The binder covers a patch of strands, loops and helix where tyrosines and an isoleucine lie among charged side chains. This surface belongs to a ubiquitin-like domain-containing protein from Rhizophagus.

Target sequence: MTSNDQLLSQYIKSEAVDSNKSTDDSFINLKVRDYSNNVTVYKVKRTKPLNKLMQIHCDRNGLNIQVFNFYFDGIRIKDNYTPDYLEMENDDDIHVVASQIGGGF

Starting minibinder, 94 residues: QSLEELMAELDRTHEKYMDAHAELVLNDPVHEDDKELVKTIKELLRQFRKLKKKAEAGKMSSKAVLMARKIIVQALKKNIDILKKRKAARKAAQ

Predicted structure:
Amino acid sequence: MTSNDQLLSQYIKSEAVDSNKSTDDSFINLKVRDYSNNVTVYKVKRTKPLNKLMQIHCDRNGLNIQVFNFYFDGIRIKDNYTPDYLEMENDDDIHVVASQIGGGF
Amino acid sequence: QSLEELMAELDRTHEKYMDAHAELVLNDPVHEDDKELVKTIKELLRQFRKLKKKAEAGKMSSKAVLMARKIIVQALKKNIDILKKRKAARKAAQ
Repeated sequence: MTSNDQLLSQYIKSEAVDSNKSTDDSFINLKVRDYSNNVTVYKVKRTKPLNKLMQIHCDRNGLNIQVFNFYFDGIRIKDNYTPDYLEMENDDDIHVVASQIGGGF
Repeated sequence: QSLEELMAELDRTHEKYMDAHAELVLNDPVHEDDKELVKTIKELLRQFRKLKKKAEAGKMSSKAVLMARKIIVQALKKNIDILKKRKAARKAAQ
């Protein structure tokens, strides 16, 4: 075993206190960034819809979820989208923007 | 066409097909017979995301971007329509 292999083994074990490493790999941190550049970090499961995160963020910050949209990589996040579906990586940014609800006709 | 207008069109297109695919694969477990088709559609969406990144970076002319958009969208429409028909046929057989 080379020195690099030993370091990787030690790093993985010290970072994973849980006995199931695949469970640890199923979560990522997402940075929710508002217009004022305030950042709130959420730990979410890759397979779970992001609607809970969006609701929790709005509730925490006194935002009306019907007026604010969440964006990742230029795409508005819909209620059933998961981090896996959007192919998000750890520490990716989500931008919260007030929607301009233009009245249509 | 300005870069802002081009990117808005690409974003709108990407969101349209992401949502259409999500409605087919995120509300119910994916049927075993559909797994390769779902992978194909997801790969087309990845190619569209890469197209958007190249366009934003100025690495492609507007004409090249719009041609690539047309090709990827044509493939997305075809494969999503096949998936829709398979799911509808299974539901009708219940």

All structures and outcomes here come from computation, and none is an experimental measurement. Each design mutates the binder and is compared with the working design, the best one so far.

## Design 1

Problem: Classify E15Q+R49L as affinity-enhancing, affinity-reducing or neutral in the prediction.

Solution: Predicted affinity-enhancing, and both mutations carry forward. On binder helix 1, Q15 trades salt bridges with target R76 and K78 for hydrogen bonds to target Y81 and the R76 backbone. On helix 2, L49 gives up packing against target F72 and a salt bridge with D73. This comparison cannot credit either mutation alone.

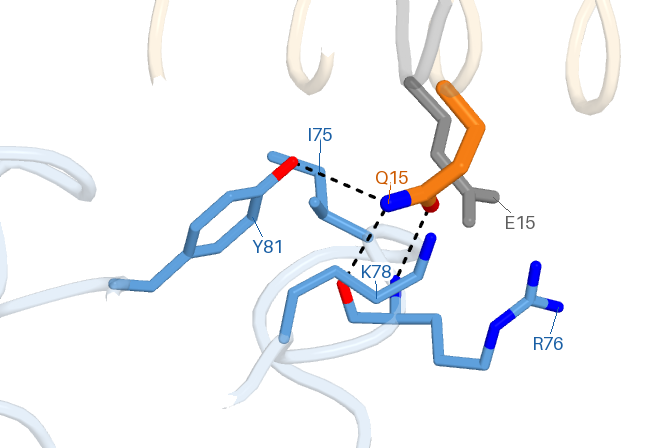
E15Q, with the old side chain gray, the new one orange, and target I75, R76, K78 and Y81 blue. Here and below, any dashes link polar atoms that lie close in one sampled model; the text follows the consensus of the predictions, so the two can differ.

## Design 2

Problem: How would you describe the predicted impact of A22V on binding?

Solution: Most likely strongly negative. Binder A22, on helix 1, nestles against target Y81 and Y85, but valine yields no reliable binding arrangement. Its branched side chain probably needs more room than the rings allow.

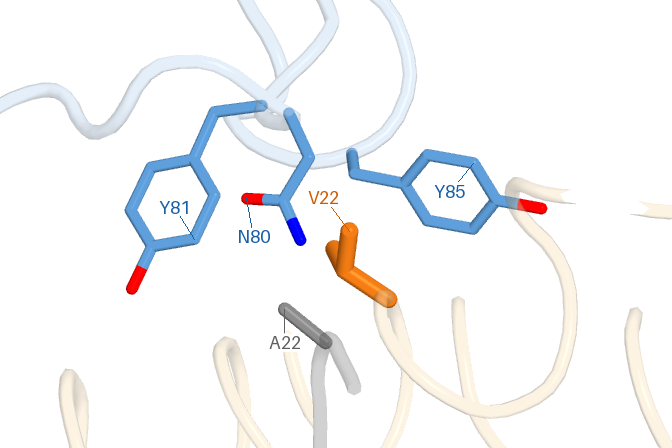
A22V beside target N80, Y81 and Y85.

## Design 3

Problem: Is Q15M+N27L expected to bind more tightly than the working design?

Solution: No, far less tightly in the model. Binder Q15 hydrogen-bonds to target Y81 and the R76 backbone, and binder loop residue N27 to target N80. The variant cannot be placed with confidence. Losing both amides may be responsible, though their effects cannot be separated.

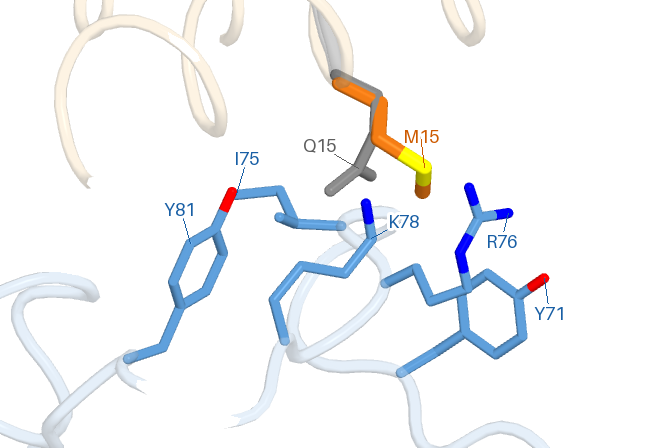
Q15M laid onto the earlier pose, with target Y71, I75, R76, K78 and Y81.

## Design 4

Problem: Does D19R reduce the binder's predicted hold on the target?

Solution: Yes, the predicted hold is greatly reduced. Binder D19, on helix 1, forms a salt bridge with target K78 and hydrogen bonds with Y81. Arginine finds no lasting partner, and the binder sits differently, plausibly because a positive charge is unwelcome beside that lysine.

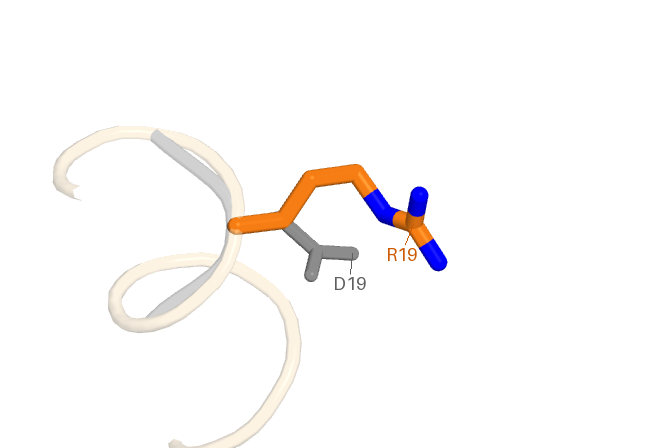
D19R, with the old binder laid onto the new pose.

## Design 5

Problem: After A22M+K42N, does computed binding go down?

Solution: Yes, computed binding goes down sharply. Binder A22 and K42, the latter on helix 2, both lie against target Y85, and the variant has no dependable pose. Methionine may crowd the ring, or asparagine may be too short to keep lysine's hydrogen bond to the Y85 backbone.

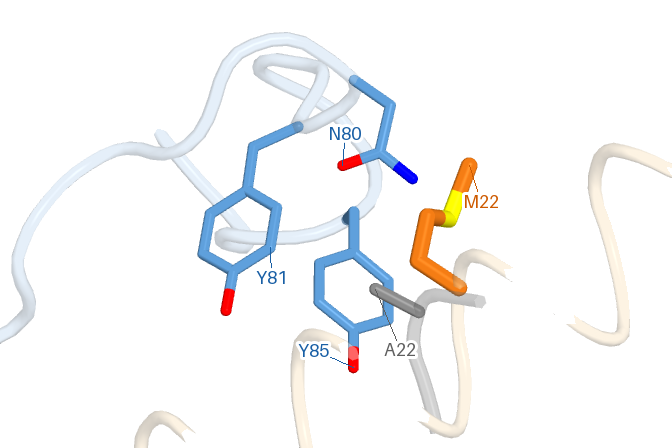
A22M laid onto the earlier pose, with target N80, Y81 and Y85.

## Design 6

Problem: If K42F is introduced, does predicted binding fall?

Solution: Yes, it is predicted to drop steeply. Binder F42 still rests against target Y85, but its ring cannot donate lysine's hydrogen bond to that residue's backbone. Packing alone seems insufficient here.

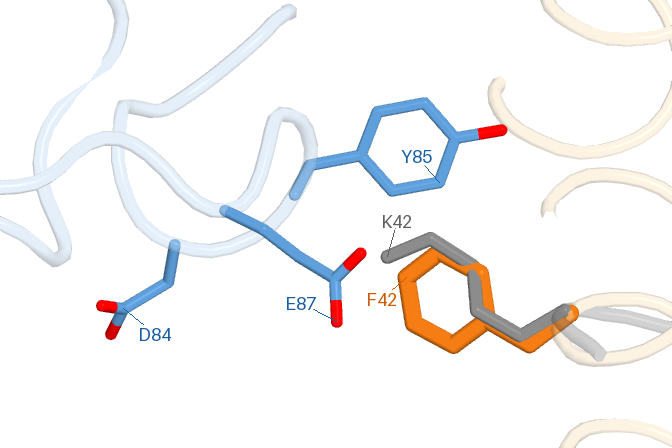
K42F near target D84, Y85 and E87.

## Design 7

Problem: Classify the expected effect of R46E as affinity-enhancing, affinity-reducing or neutral.

Solution: Strongly affinity-reducing in the prediction. Binder R46, on helix 2, forms a salt bridge with target E87. With glutamate no convincing complex emerges, probably because attraction gives way to repulsion between two acids.

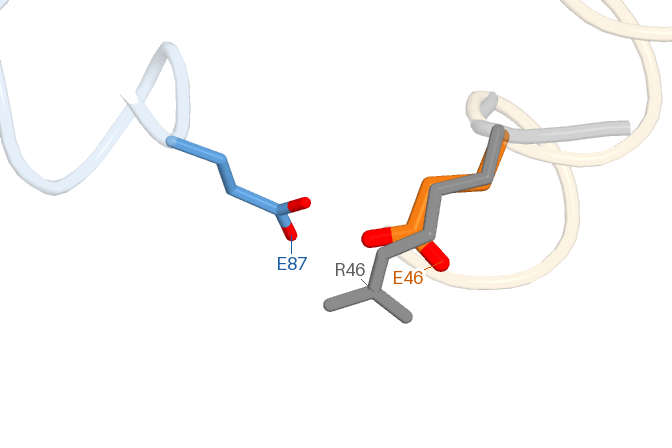
R46E with target E87.

## Design 8

Problem: What impact is A75K predicted to have on binding?

Solution: Positive, most likely, and it joins the working design. Neither alanine nor lysine at this helix 3 position touches the target consistently. Elsewhere, binder H21 gains packing against target Y85, while binder D19 loses packing against target K78. These shifts do not clearly explain the gain.

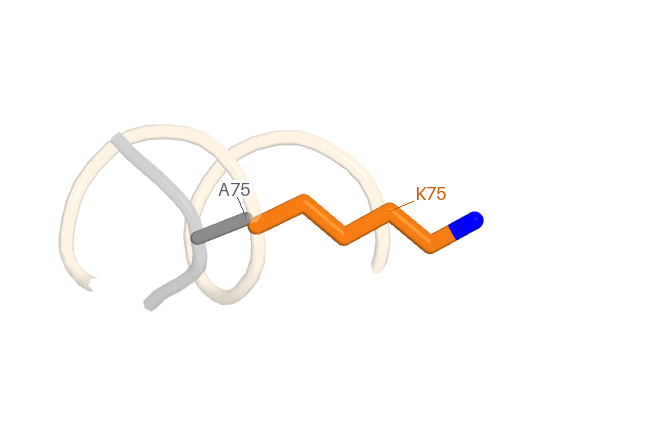
A close view of A75K.

## Design 9

Problem: Does M18F+A22F bind more tightly than the working design in the model?

Solution: No, it is predicted to bind much less tightly. On helix 1, binder F18 adds target Y81 and L86 to methionine's partners, I75 and Y85, and binder F22 adds target N80. However, binder L26 leaves both tyrosines, and binder D19 loses its backbone hydrogen bond with target Y81. Together the new rings may push their neighbours out of place.

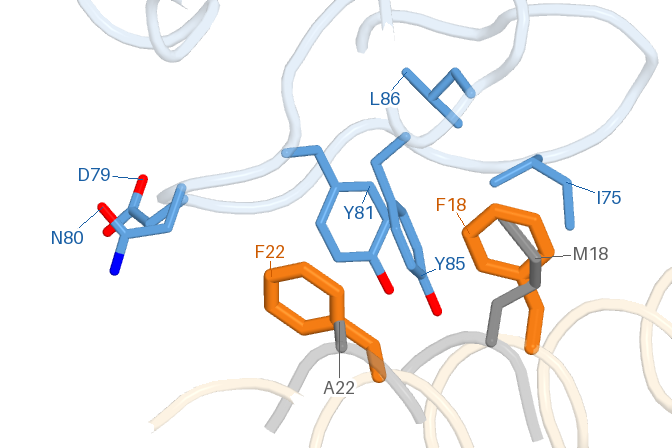
M18F+A22F among target I75, N80, Y81, Y85 and L86.

## Design 10

Problem: Does M18W loosen the modelled hold on the target?

Solution: Yes, the modelled hold is much weaker. Binder W18 keeps target I75 and Y85 and reaches L86, but the backbone hydrogen bond between binder D19 and target Y81 disappears again. A rigid indole may keep the helix from seating as it does with flexible methionine.

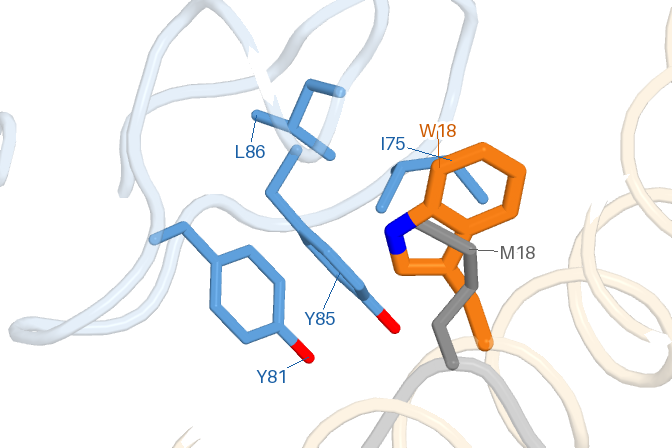
M18W with target I75, Y81, Y85 and L86.

## Design 11

Problem: Following R46H, is binding expected to go down?

Solution: Yes, predicted binding goes down. Binder H46 makes a hydrogen bond to target E87 in place of the salt bridge. Shorter and mostly uncharged, histidine is probably a poorer partner for the acid, and new contacts from binder K42 and E43 to target V17 do not compensate.

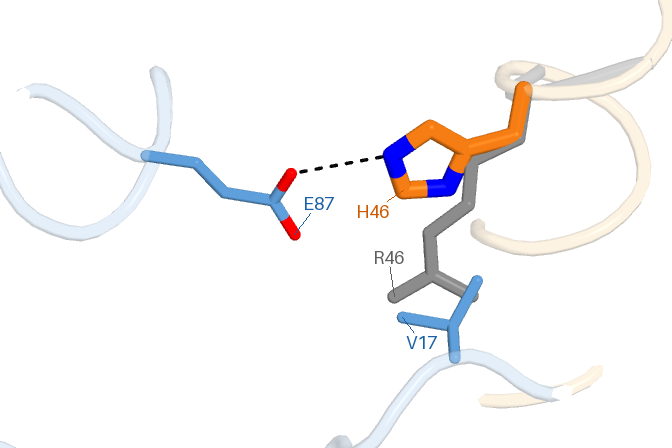
R46H with target V17 and E87, the old binder laid onto the new pose.

## Design 12

Problem: Does introducing D11N lower computed binding?

Solution: No, computed binding goes up, and the mutation is kept. On helix 1, binder D11 has no persistent contact in the working design, whereas N11 just grazes target G74. So faint a contact explains little, although removing a negative charge near the loop bearing target D73 may help.

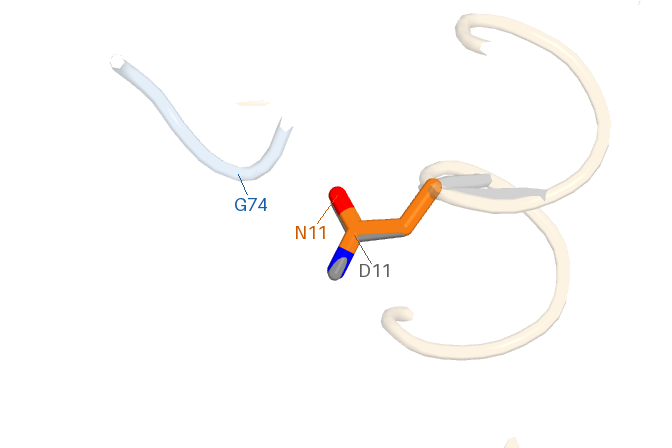
D11N with target G74, the old binder laid onto the new pose.

## Design 13

Problem: Is Q47Y predicted to be affinity-enhancing, affinity-reducing or neutral?

Solution: Predicted affinity-reducing. Binder Q47, on helix 2, leans on target I12 and hydrogen-bonds to S14. Tyrosine keeps neither contact, and binder N27 loses its hydrogen bond to target N80. A slender amide seems to fit this target loop better than a ring does.

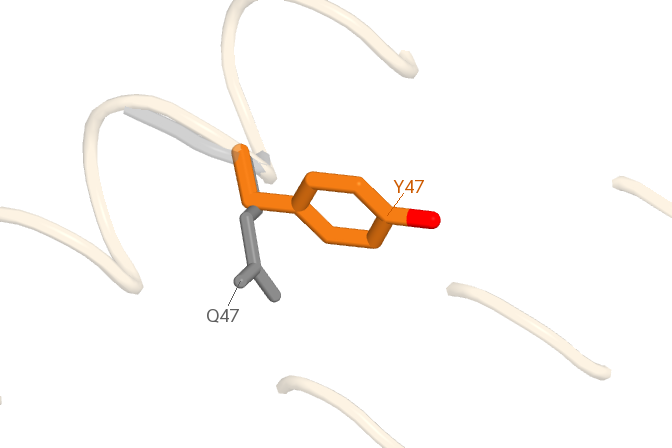
Q47Y, with the old binder laid onto the new pose.

## Design 14

Problem: How would you describe the modelled impact of L26M on binding?

Solution: Very negative, most likely. Either side chain in this binder loop touches target N80, Y81 and Y85. Nearby, binder V25 loses target Y85 and binder N27 loses target N80. Branched leucine may position the loop better, an advantage apparently outweighing gains such as a salt bridge from binder K42 to target E87.

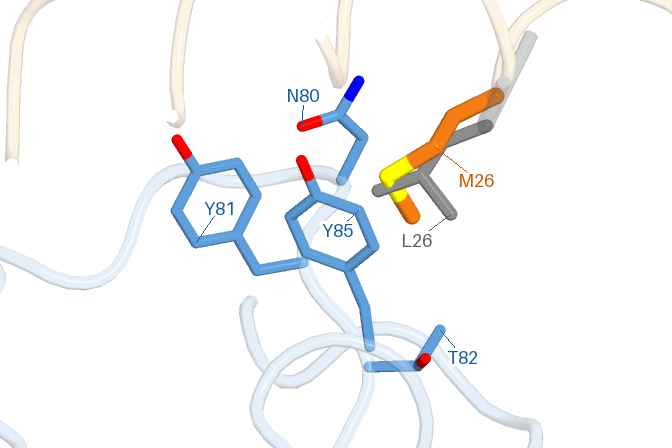
L26M beside target N80, Y81, T82 and Y85.

## Design 15

Problem: Is D19L predicted to bind more tightly than the working design?

Solution: No, far less tightly by prediction, and its placement is uncertain. Leucine cannot reproduce aspartate's salt bridge to target K78 or side-chain hydrogen bond to Y81. Together with D19R, this suggests that the carboxylate itself matters.

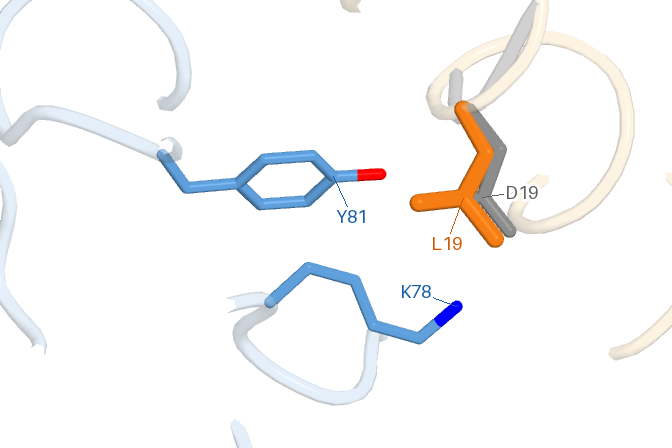
D19L laid onto the earlier pose, with target K78 and Y81.

## Design 16

Problem: Does A64V reduce the binder's expected hold?

Solution: No, the expected hold is about the same, and the working design keeps alanine. On binder helix 3, either residue meets target Y11, so this site apparently accepts a little extra bulk without rewarding it.

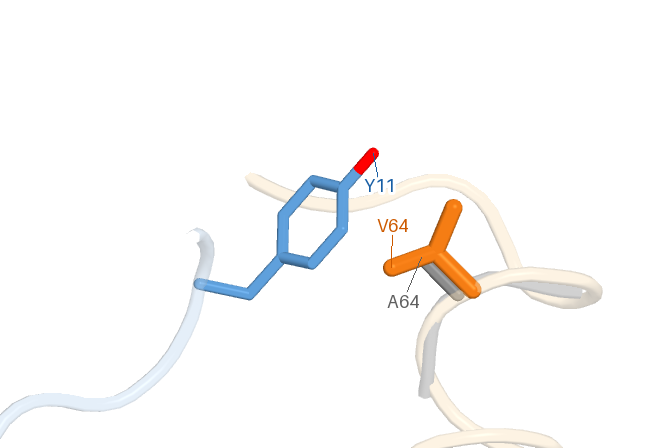
A64V next to target Y11.

## Design 17

Problem: With D11N now present, does predicted binding go down after M18W?

Solution: Yes, it goes far down in the prediction. Binder M18 here touches target Y81 and Y85, while W18 touches I75, Y85 and L86. Binder K42 and K54 gain contacts, yet binder D19 again loses its backbone hydrogen bond with target Y81, supporting the crowding interpretation.

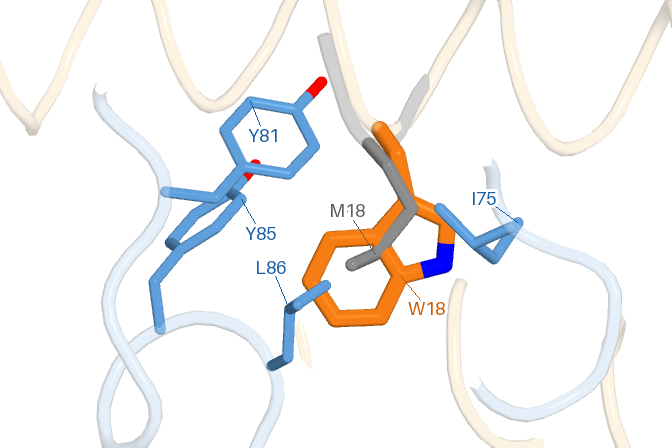
M18W among target I75, Y81, Y85 and L86.

## Design 18

Problem: If L49R is introduced, does modelled binding drop?

Solution: No, modelled binding rises, and arginine is retained. Binder L49 merely rests against target D73, whereas R49 restores the starting salt bridge to it and packing against target F72. Binder N11, K50 and K54 also gain packing. A long, positive side chain plausibly suits this acid and ring, hinting that E15Q drives the gain in design 1.

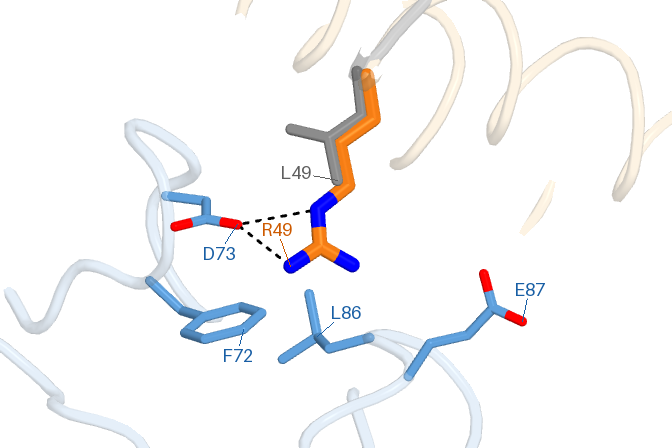
L49R with target F72, D73, L86 and E87.

## Design 19

Problem: Classify Y17R by predicted affinity: enhancing, reducing or neutral.

Solution: Predicted to be strongly affinity-reducing. Binder Y17, on helix 1, only brushes target Y85, yet arginine leaves no trustworthy pose. That contact hardly explains the loss, so the tyrosine may instead support the binder's own fold.

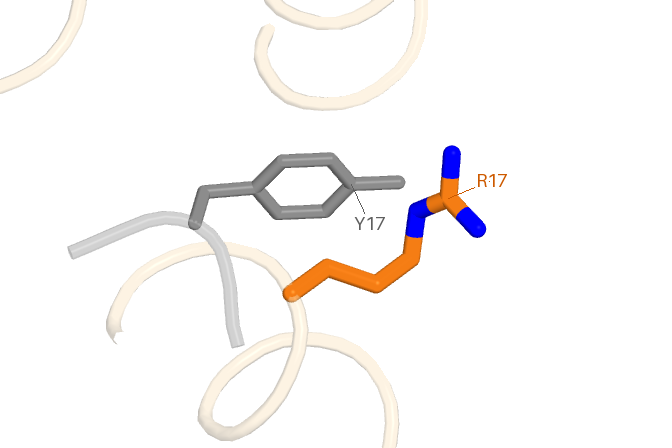
Y17R laid onto the earlier pose.

## What the predictions favor

Design 18 ranks best overall, far above the start, and has a confidently predicted interface. Its net mutations are D11N+E15Q+A75K.

Final sequence: QSLEELMAELNRTHQKYMDAHAELVLNDPVHEDDKELVKTIKELLRQFRKLKKKAEAGKMSSKAVLMARKIIVQKLKKNIDILKKRKAARKAAQ

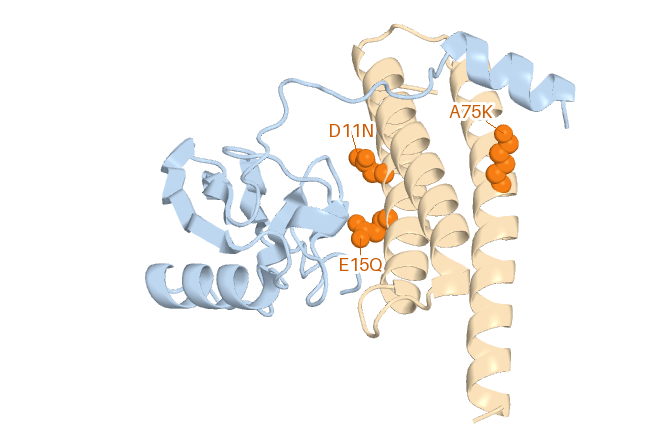
The final complex, with the target pale blue, the binder pale orange, and the side chains of D11N, E15Q and A75K as orange spheres.

The predictions favor a close nonpolar fit around target Y81 and Y85, supplied by the binder's flexible M18, small A22 and branched L26. Around this centre they favor complementary charges: binder D19 for target K78, binder R46 for target E87, and binder R49 for target D73.

Neutral amides appear to suit binder positions 11 and 47, and perhaps 15 and 27, which are never mutated alone. Lysine is preferred at binder positions 42 and 75, and in the final model K75 forms a salt bridge with target D5. Alongside it, binder A64, M67, I71 and I72 cover the target helix bearing L7, L8 and Y11.

The predictions argue against aromatic rings at binder positions 18, 42 and 47, added bulk at 22, methionine at 26, arginine at 17, and removing or reversing the paired charges. A larger side chain may touch more of this target and still lower predicted binding when its neighbours lose their contacts.